Designing a Minibinder for a Bacterial Cupin Protein

The surface this binder covers is made mostly of loops, with a few strand and helix residues, and it mixes nonpolar side chains with polar and charged ones. It belongs to the target, a bacterial cupin domain-containing protein. The binder is a helical miniprotein of 73 residues.

Target sequence: MQIKSLAASQEIIANDGCRLRELLHPDKDPALITYSLAIAWVDPGQSTHPHALRQTEVYYIIRGNGVMHIGQEAREVGPGDAIVIPPGHAQWIENRGPQALEFAAIVSPPWRAEDDRRLPMPTRG

Starting binder sequence: QRFPNLSPELQEDALDFIDFLRDFREARGRPARDPVFTPEELSVVRSWATYNAGPGNTEGTELFIEAVREEFA

Backbone model:
């Protein structure tokens, strides 16, 4: 039996700017899974930086409310929602609320840095 | 092939996307330089075009998509 405790996991700043703790990744632990699992937080008034993954990503919202953007679509999301983010699509999530937005991020195949591309910030001319 | 119909900022964004698309295709076993786009690939192109061109900029969105298609033609 393999158990990973969130409290024991190291917090990092992810490529998209959210706070993140990785729980499961097959490259770091000999695991029978073909995906990676992390927990992420977006603080009030913040958004993730727009980015695209080569993999399929799923967010499961644990706490807080946000606005999920995938390409030109924008949808309000809250606790208990699961969001499928198709491979390659430009994506970001906003926290317009007063609480931290907390969600699980599942990436299949497993997340790797070379598969995660930040989109350029819009420039003002 | 300078993307003459795009602003300098959108030209850089298009180059970044073209690089991403080639890697995306290769990861899926597709030829990086295929002139034919799948429906999935067109959806990916549109998602980046919409972001890069900005809200309500339908002309910039379509110009970005056209520039990408011409690069692979």
């Amino acid at each position: 039996m393999q158990i990973k405790s969130l409290a024991a996991s190291q917090e990092i700043i992810a490529n998209d700017g959210c706070r993140l703790r990785e729980l499961l990744h097959p490259d770091k632990d000999p695991a029978l899974i073909t995906y990676s699992l992390a927990i992420a937080w977006v603080d009030p008034g913040q958004s993730t930086h727009p980015h695209a993954l080569r993999q399929t990503e799923v967010y499961y919202i644990i706490r807080g409310n946000g606005v999920m953007h995938i390409g030109q679509e924008a949808r309000e999301v809250g606790p208990g929602d699961a969001i499928v983010i198709p491979p390659g699509h430009a994506q970001w999530i906003e926290n317009r609320g007063p609480q931290a937005l907390e969600f699980a991020a599942i990436v299949s195949p497993p997340w790797r840095a070379e598969d995660d591309r930040r989109l350029p910030m819009p420039t003002r001319g | 092939q300078r993307f003459p119909n795009l602003s300098p900022e959108l030209q850089e964004d298009a180059l970044d996307f073209i690089d991403f698309l080639r890697d995306f295709r290769e990861a899926r076993g597709r030829p990086a330089r295929d002139p034919v786009f799948t429906p999935e690939e067109l959806s990916v192109v549109r998602s980046w075009a919409t972001y890069n061109a900005g809200p309500g900029n339908t002309e910039g969105t379509e110009l970005f998509i056209e520039a990408v298609r011409e690069e692979f033609a």

All structures and binding outcomes here are computed by a model, not measured. Each trial makes one mutation in the baseline, the best design up to that point.

Trial 1. Q: What does the charge reversal E70R do in the binder's helix 3? A: Predicted affinity is essentially unchanged. Neither glutamate nor arginine keeps up any contact with the target, which probably explains the indifference to charge. The starting design remains the baseline.

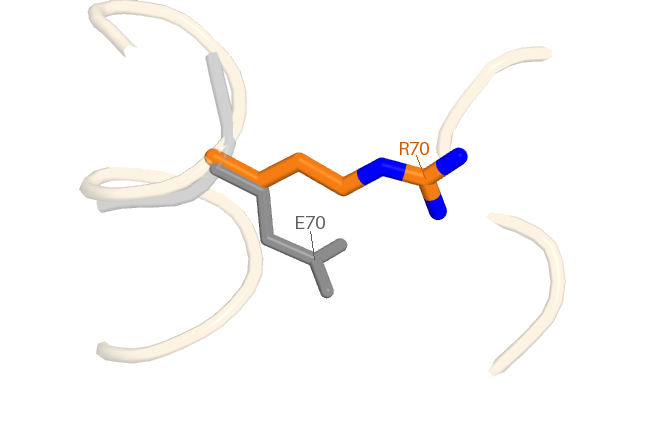
Close-up of E70R, with the old side chain gray and the new one orange; target residues, blue in these views, are too distant to be drawn here. Here and below, any dashes link polar atoms that lie close in one sampled model; a bond that most other predictions lack is treated as absent in the text.

Trial 2. Q: How does R28S, in helix 1, fare? A: Predicted affinity falls sharply. The binder's R28 hydrogen-bonds to the backbone of target R54 and rests against target P87. Serine is probably too short to do either, and the model cannot place the variant reliably. R28 stays.

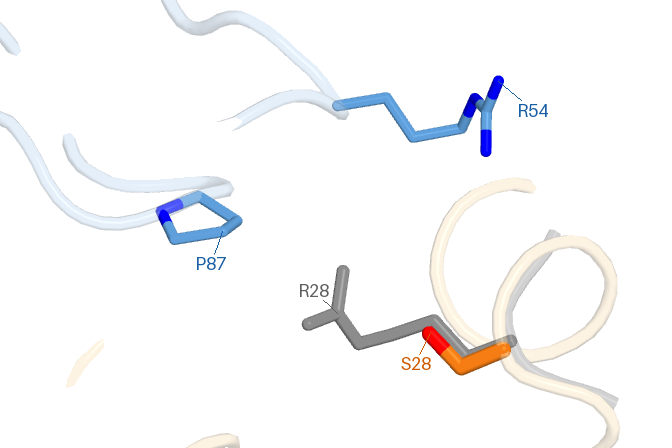
R28S beside target residues R54 and P87.

Trial 3. Q: What happens when V44F enlarges a side chain in helix 2? A: The variant is a far poorer predicted binder, so V44 stays. Valine fits against target G88 and H89, whereas phenylalanine yields no trustworthy bound structure. The helix may lie too close to this loop to admit a ring.

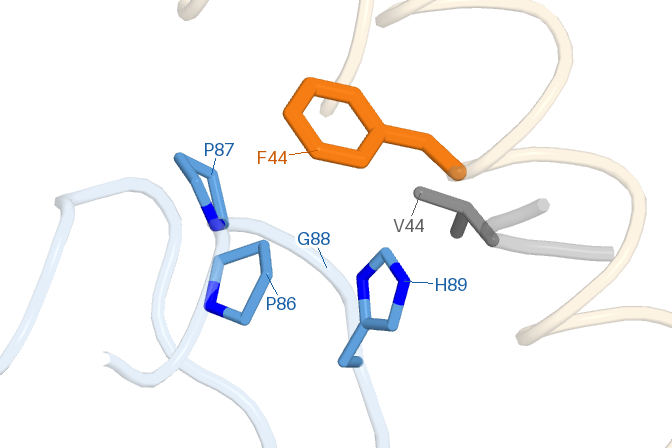
V44F with the target stretch P86, P87, G88 and H89.

Trial 4. Q: What comes of F20R, which trades a ring in helix 1 for a positive charge? A: It is predicted to impair binding severely and is dropped. The binder's F20 nestles among target A52, R54, G88 and R117. An arginine there would plausibly lose that nonpolar fit and repel both target arginines, although the variant's placement is uncertain.

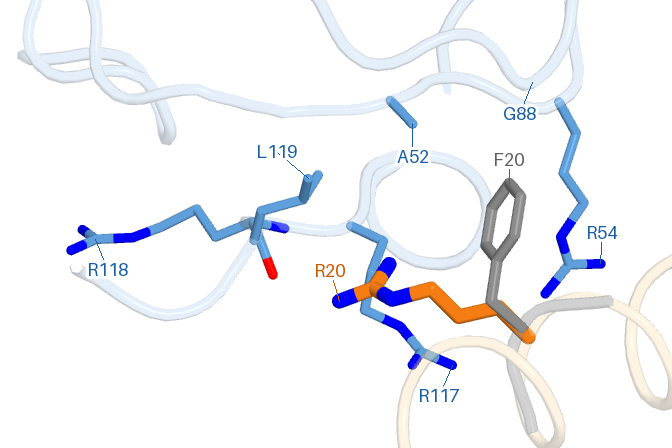
F20R laid onto the earlier design's pose, near target A52, R54, G88 and R117.

Trial 5. Q: What does an acidic side chain do at binder position 28, as in R28E? A: It underperforms badly in silico, and R28 is retained. No dependable complex emerges. Like serine, glutamate lacks arginine's long reach as a hydrogen-bond donor, so losing the link to the target's R54 backbone could explain both results.

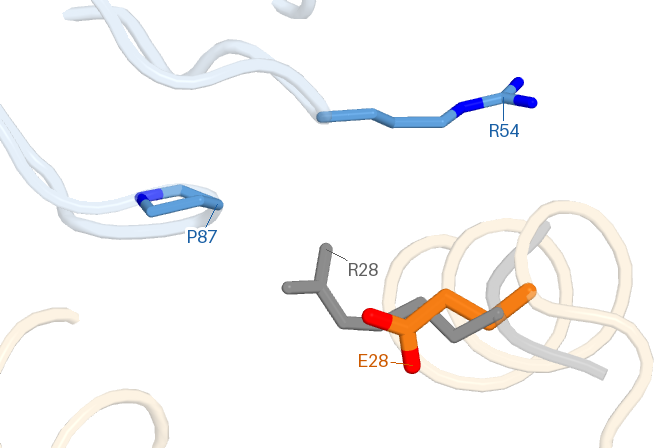
R28E superimposed on the earlier design's pose, with target R54 and P87.

Trial 6. Q: How does the design respond to Y51E in helix 2? A: Predicted affinity falls steeply, so Y51 stays. The tyrosine lies against target P50, W92, L119 and P122 and hydrogen-bonds to the backbone of target P120. With glutamate the model finds no convincing arrangement, likely because a small charged group suits this nonpolar patch poorly.

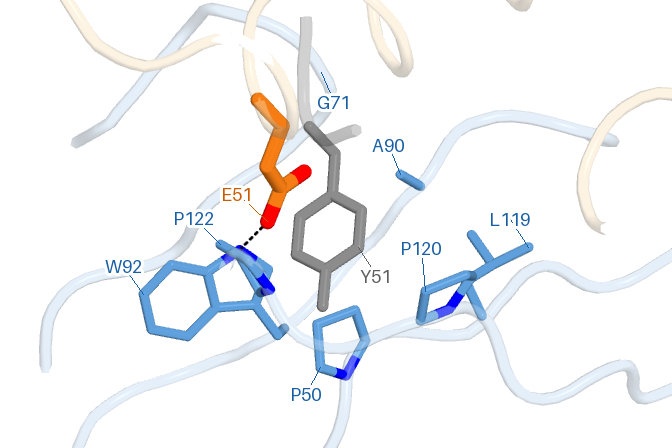
Y51E among target residues including P50, W92, L119, P120 and P122.

Trial 7. Q: What follows when D23L removes a charge from helix 1? A: The variant is inferior by the score and is set aside. The binder's D23 forms salt bridges with target R54 and R117. Leucine touches R54 and hydrogen-bonds to it through the binder backbone, but cannot pair with either charge, and binder F24 also loses contact with R54. A new salt bridge from binder E12 to target R124, and contact between binder Y51 and target P120, apparently do not compensate.

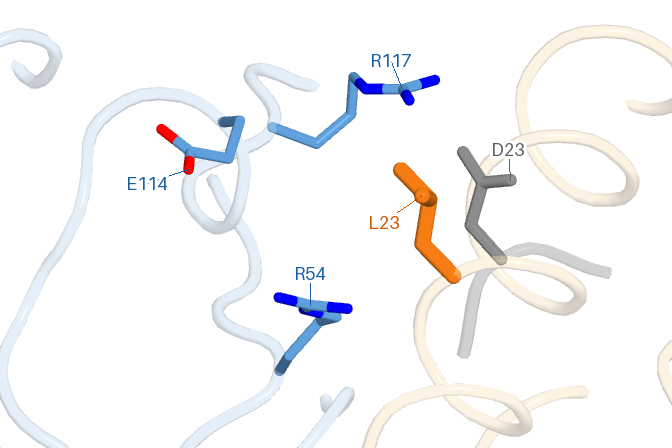
D23L with target R54, E114 and R117.

Trial 8. Q: What does F20W, a larger aromatic in helix 1, bring? A: It makes a much poorer predicted binder, and F20 stays. The model cannot settle on a bound position for it. The space that phenylalanine fills between target A52, R54, G88 and R117 seems to select for size and shape as well as aromatic character.

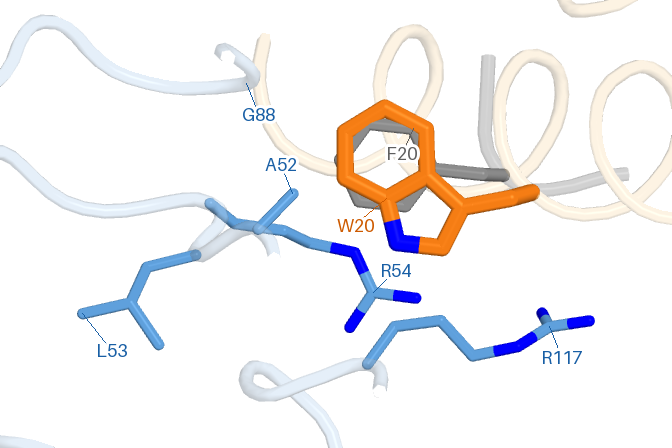
F20W near target A52, L53, R54, G88 and R117.

Trial 9. Q: Does lengthening an acid in helix 1 with D19E matter? A: Predicted binding stays about level, and the baseline keeps D19. Either acid forms a salt bridge with target R117, suggesting some latitude in length. Binder W48 loses its contact with R117 at no evident net cost.

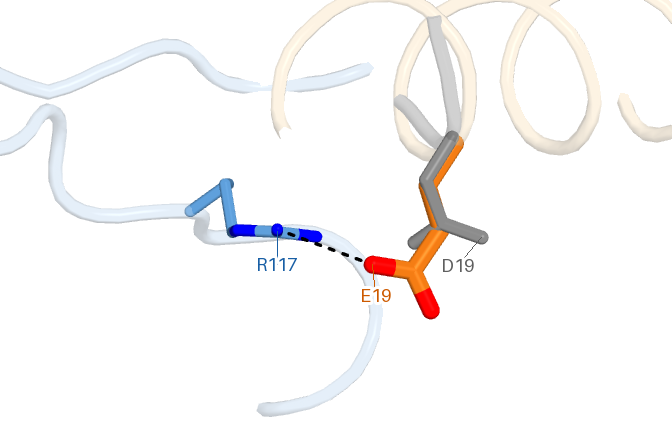
D19E next to target R117.

Trial 10. Q: What is the effect of A27K in helix 1? A: Predicted affinity rises, and K27 enters the baseline. Alanine only grazes target R54, while lysine lies along it and reaches target D115 to form a salt bridge. These gains appear to outweigh both the nearby positive charge of R54 and the loss of the bridge between binder D23 and target R117.

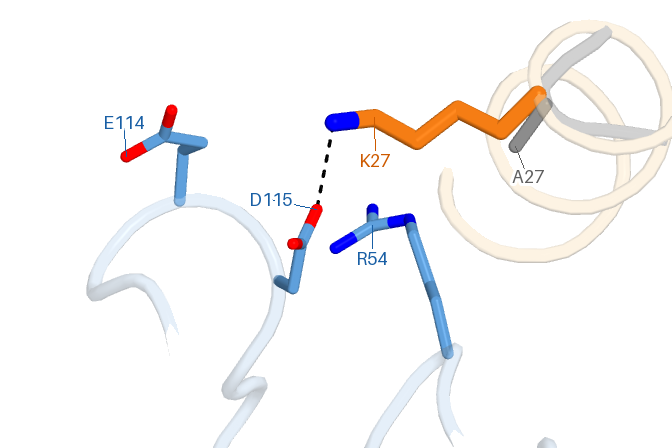
A27K with target R54, E114 and D115.

Trial 11. Q: How does D13F, also in helix 1, compare with this baseline? A: It is superior by the score and is carried forward. Aspartate hardly reaches target P120, whereas phenylalanine sits against it, and aromatic rings generally pair well with proline. Elsewhere, binder N52 gains hydrogen bonds to target T123 and R124, and binder V44 loses contact with target H89, so the benefit may not be purely local.

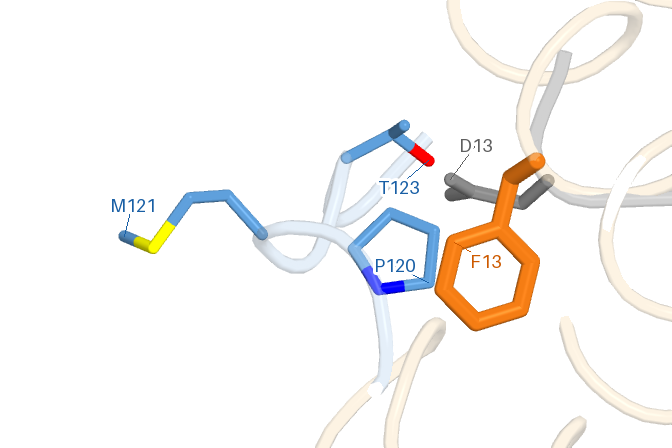
D13F beside target P120, M121 and T123.

Trial 12. Q: What changes with D16E, one turn further along helix 1? A: The variant scores about the same, so D16 stays. Both acids pair with target R117 and touch target P120. The hydrogen bond from this residue's backbone to R117 disappears, but the retained contacts seem sufficient.

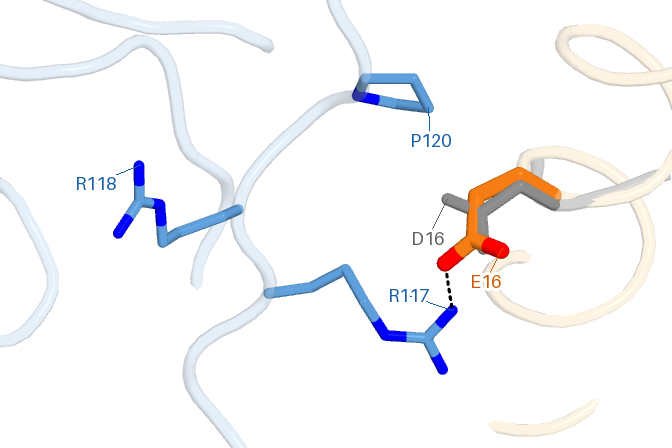
D16E alongside target R117, R118 and P120.

Trial 13. Q: Where does W48E, in helix 2, lead? A: It is predicted to impair binding greatly, and W48 is kept. In the baseline, tryptophan contacts target A52, A90 and L119 and hydrogen-bonds to the backbone of target G88. Glutamate offers neither the broad nonpolar face nor the ring NH, which may be why no reliable complex is predicted.

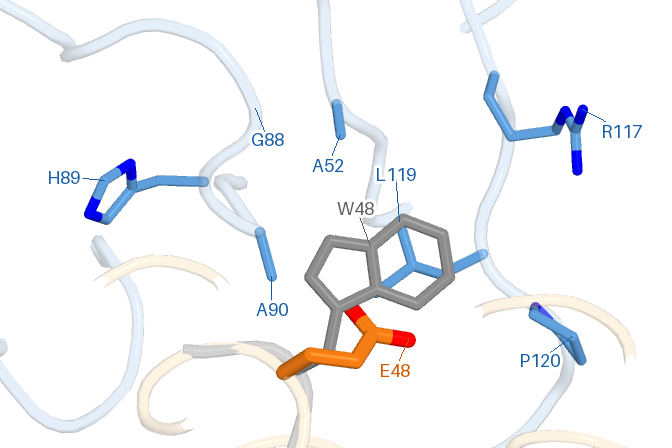
W48E placed on the earlier design's pose, with target residues including A52, G88, A90 and L119.

Trial 14. Q: What results from N52F, a swap of amide for aromatic in helix 2? A: It outperforms the baseline in silico and is adopted. Asparagine's hydrogen bonds with target T123 and R124 give way to phenylalanine's contacts with target L119 and P120. Binder E9 gains contact with target P122 and hydrogen bonds to T123, while binder Y51 loses its bond to the P120 backbone. Covering nonpolar surface while E9 takes over at T123 is a plausible source of the gain.

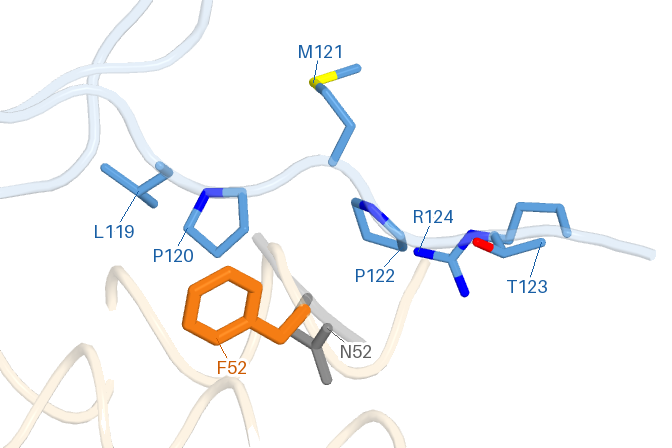
N52F along the target segment from L119 to R124.

Trial 15. Q: How does Y51Q, an uncharged polar replacement in helix 2, perform? A: It is far inferior by the score, so Y51 stays. Glutamine still touches target P50 and L119 and hydrogen-bonds to target W92, but loses tyrosine's close fit with W92 and P122 and its backbone bond to target R124. Binder F13 shifts from target P122 to L119, binder F52 leaves L119, and binder W48 picks up target R117. Together with Y51E, this suggests that losing the ring is costly even without an added charge.

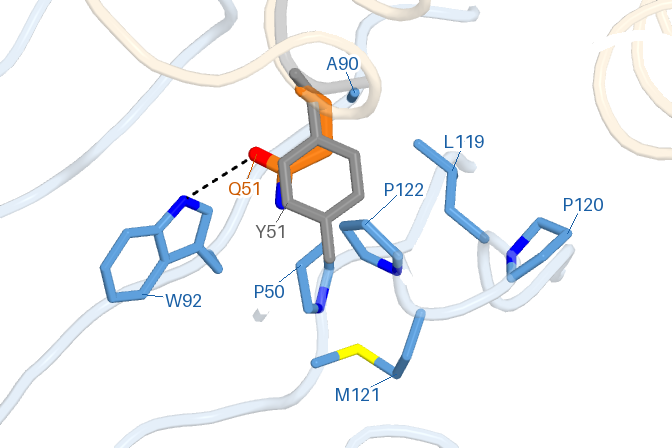
Y51Q amid target residues including P50, W92, L119 and P122.

Trial 16. Q: What does F20W do now that the binder carries K27, F13 and F52? A: Predicted affinity again falls a long way, and F20 remains. This time tryptophan is modelled against the same target residues as phenylalanine: A52, R54, G88 and R117. However, R117 loses its salt bridge with binder D19 and its hydrogen bond to the backbone of binder D16, although binder Y51 regains its bond to target P120. The bulkier ring may disturb the polar contacts around it.

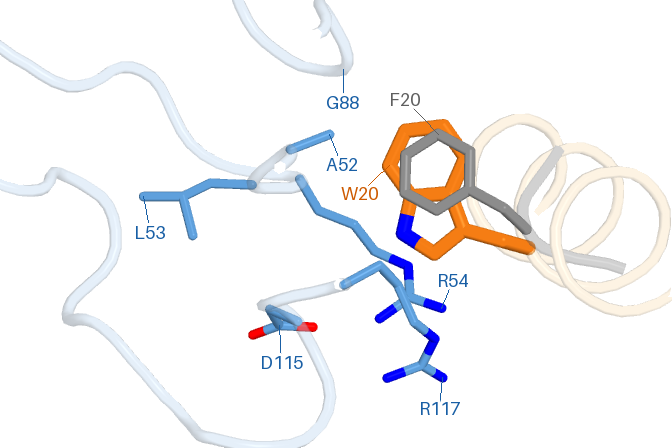
F20W with target residues including A52, R54, G88, D115 and R117.

The best design overall combines A27K, D13F and N52F. It is a far better predicted binder than the starting design, and its interface is modelled with confidence.

Final binder sequence: QRFPNLSPELQEFALDFIDFLRDFREKRGRPARDPVFTPEELSVVRSWATYFAGPGNTEGTELFIEAVREEFA

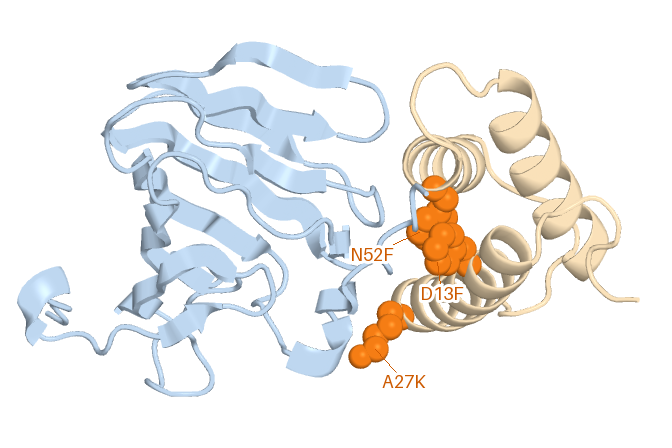
The whole final complex, with the target pale blue, the binder pale orange and the side chains that differ from the start as orange spheres.

Against this target, the predictions favor an aromatic core spread over two binder helices: F20 between target A52, R54, G88 and R117, W48 by target A90 and L119, and Y51 against target P50 and W92. Phenylalanines at binder positions 13 and 52 extend that cover over the target's proline-rich loop around P120.

Around the core, they favor acids at binder positions 16, 19 and 23 facing target R117 and R54, with either aspartate or glutamate at 16 or 19. They also favor a lysine at binder position 27 reaching target D115, and an arginine at 28 beside target P87. The binder changes they warn against are polar replacements for the core aromatics, extra bulk at 20 or 44, a short or acidic side chain at 28, and leucine in place of the acid at 23.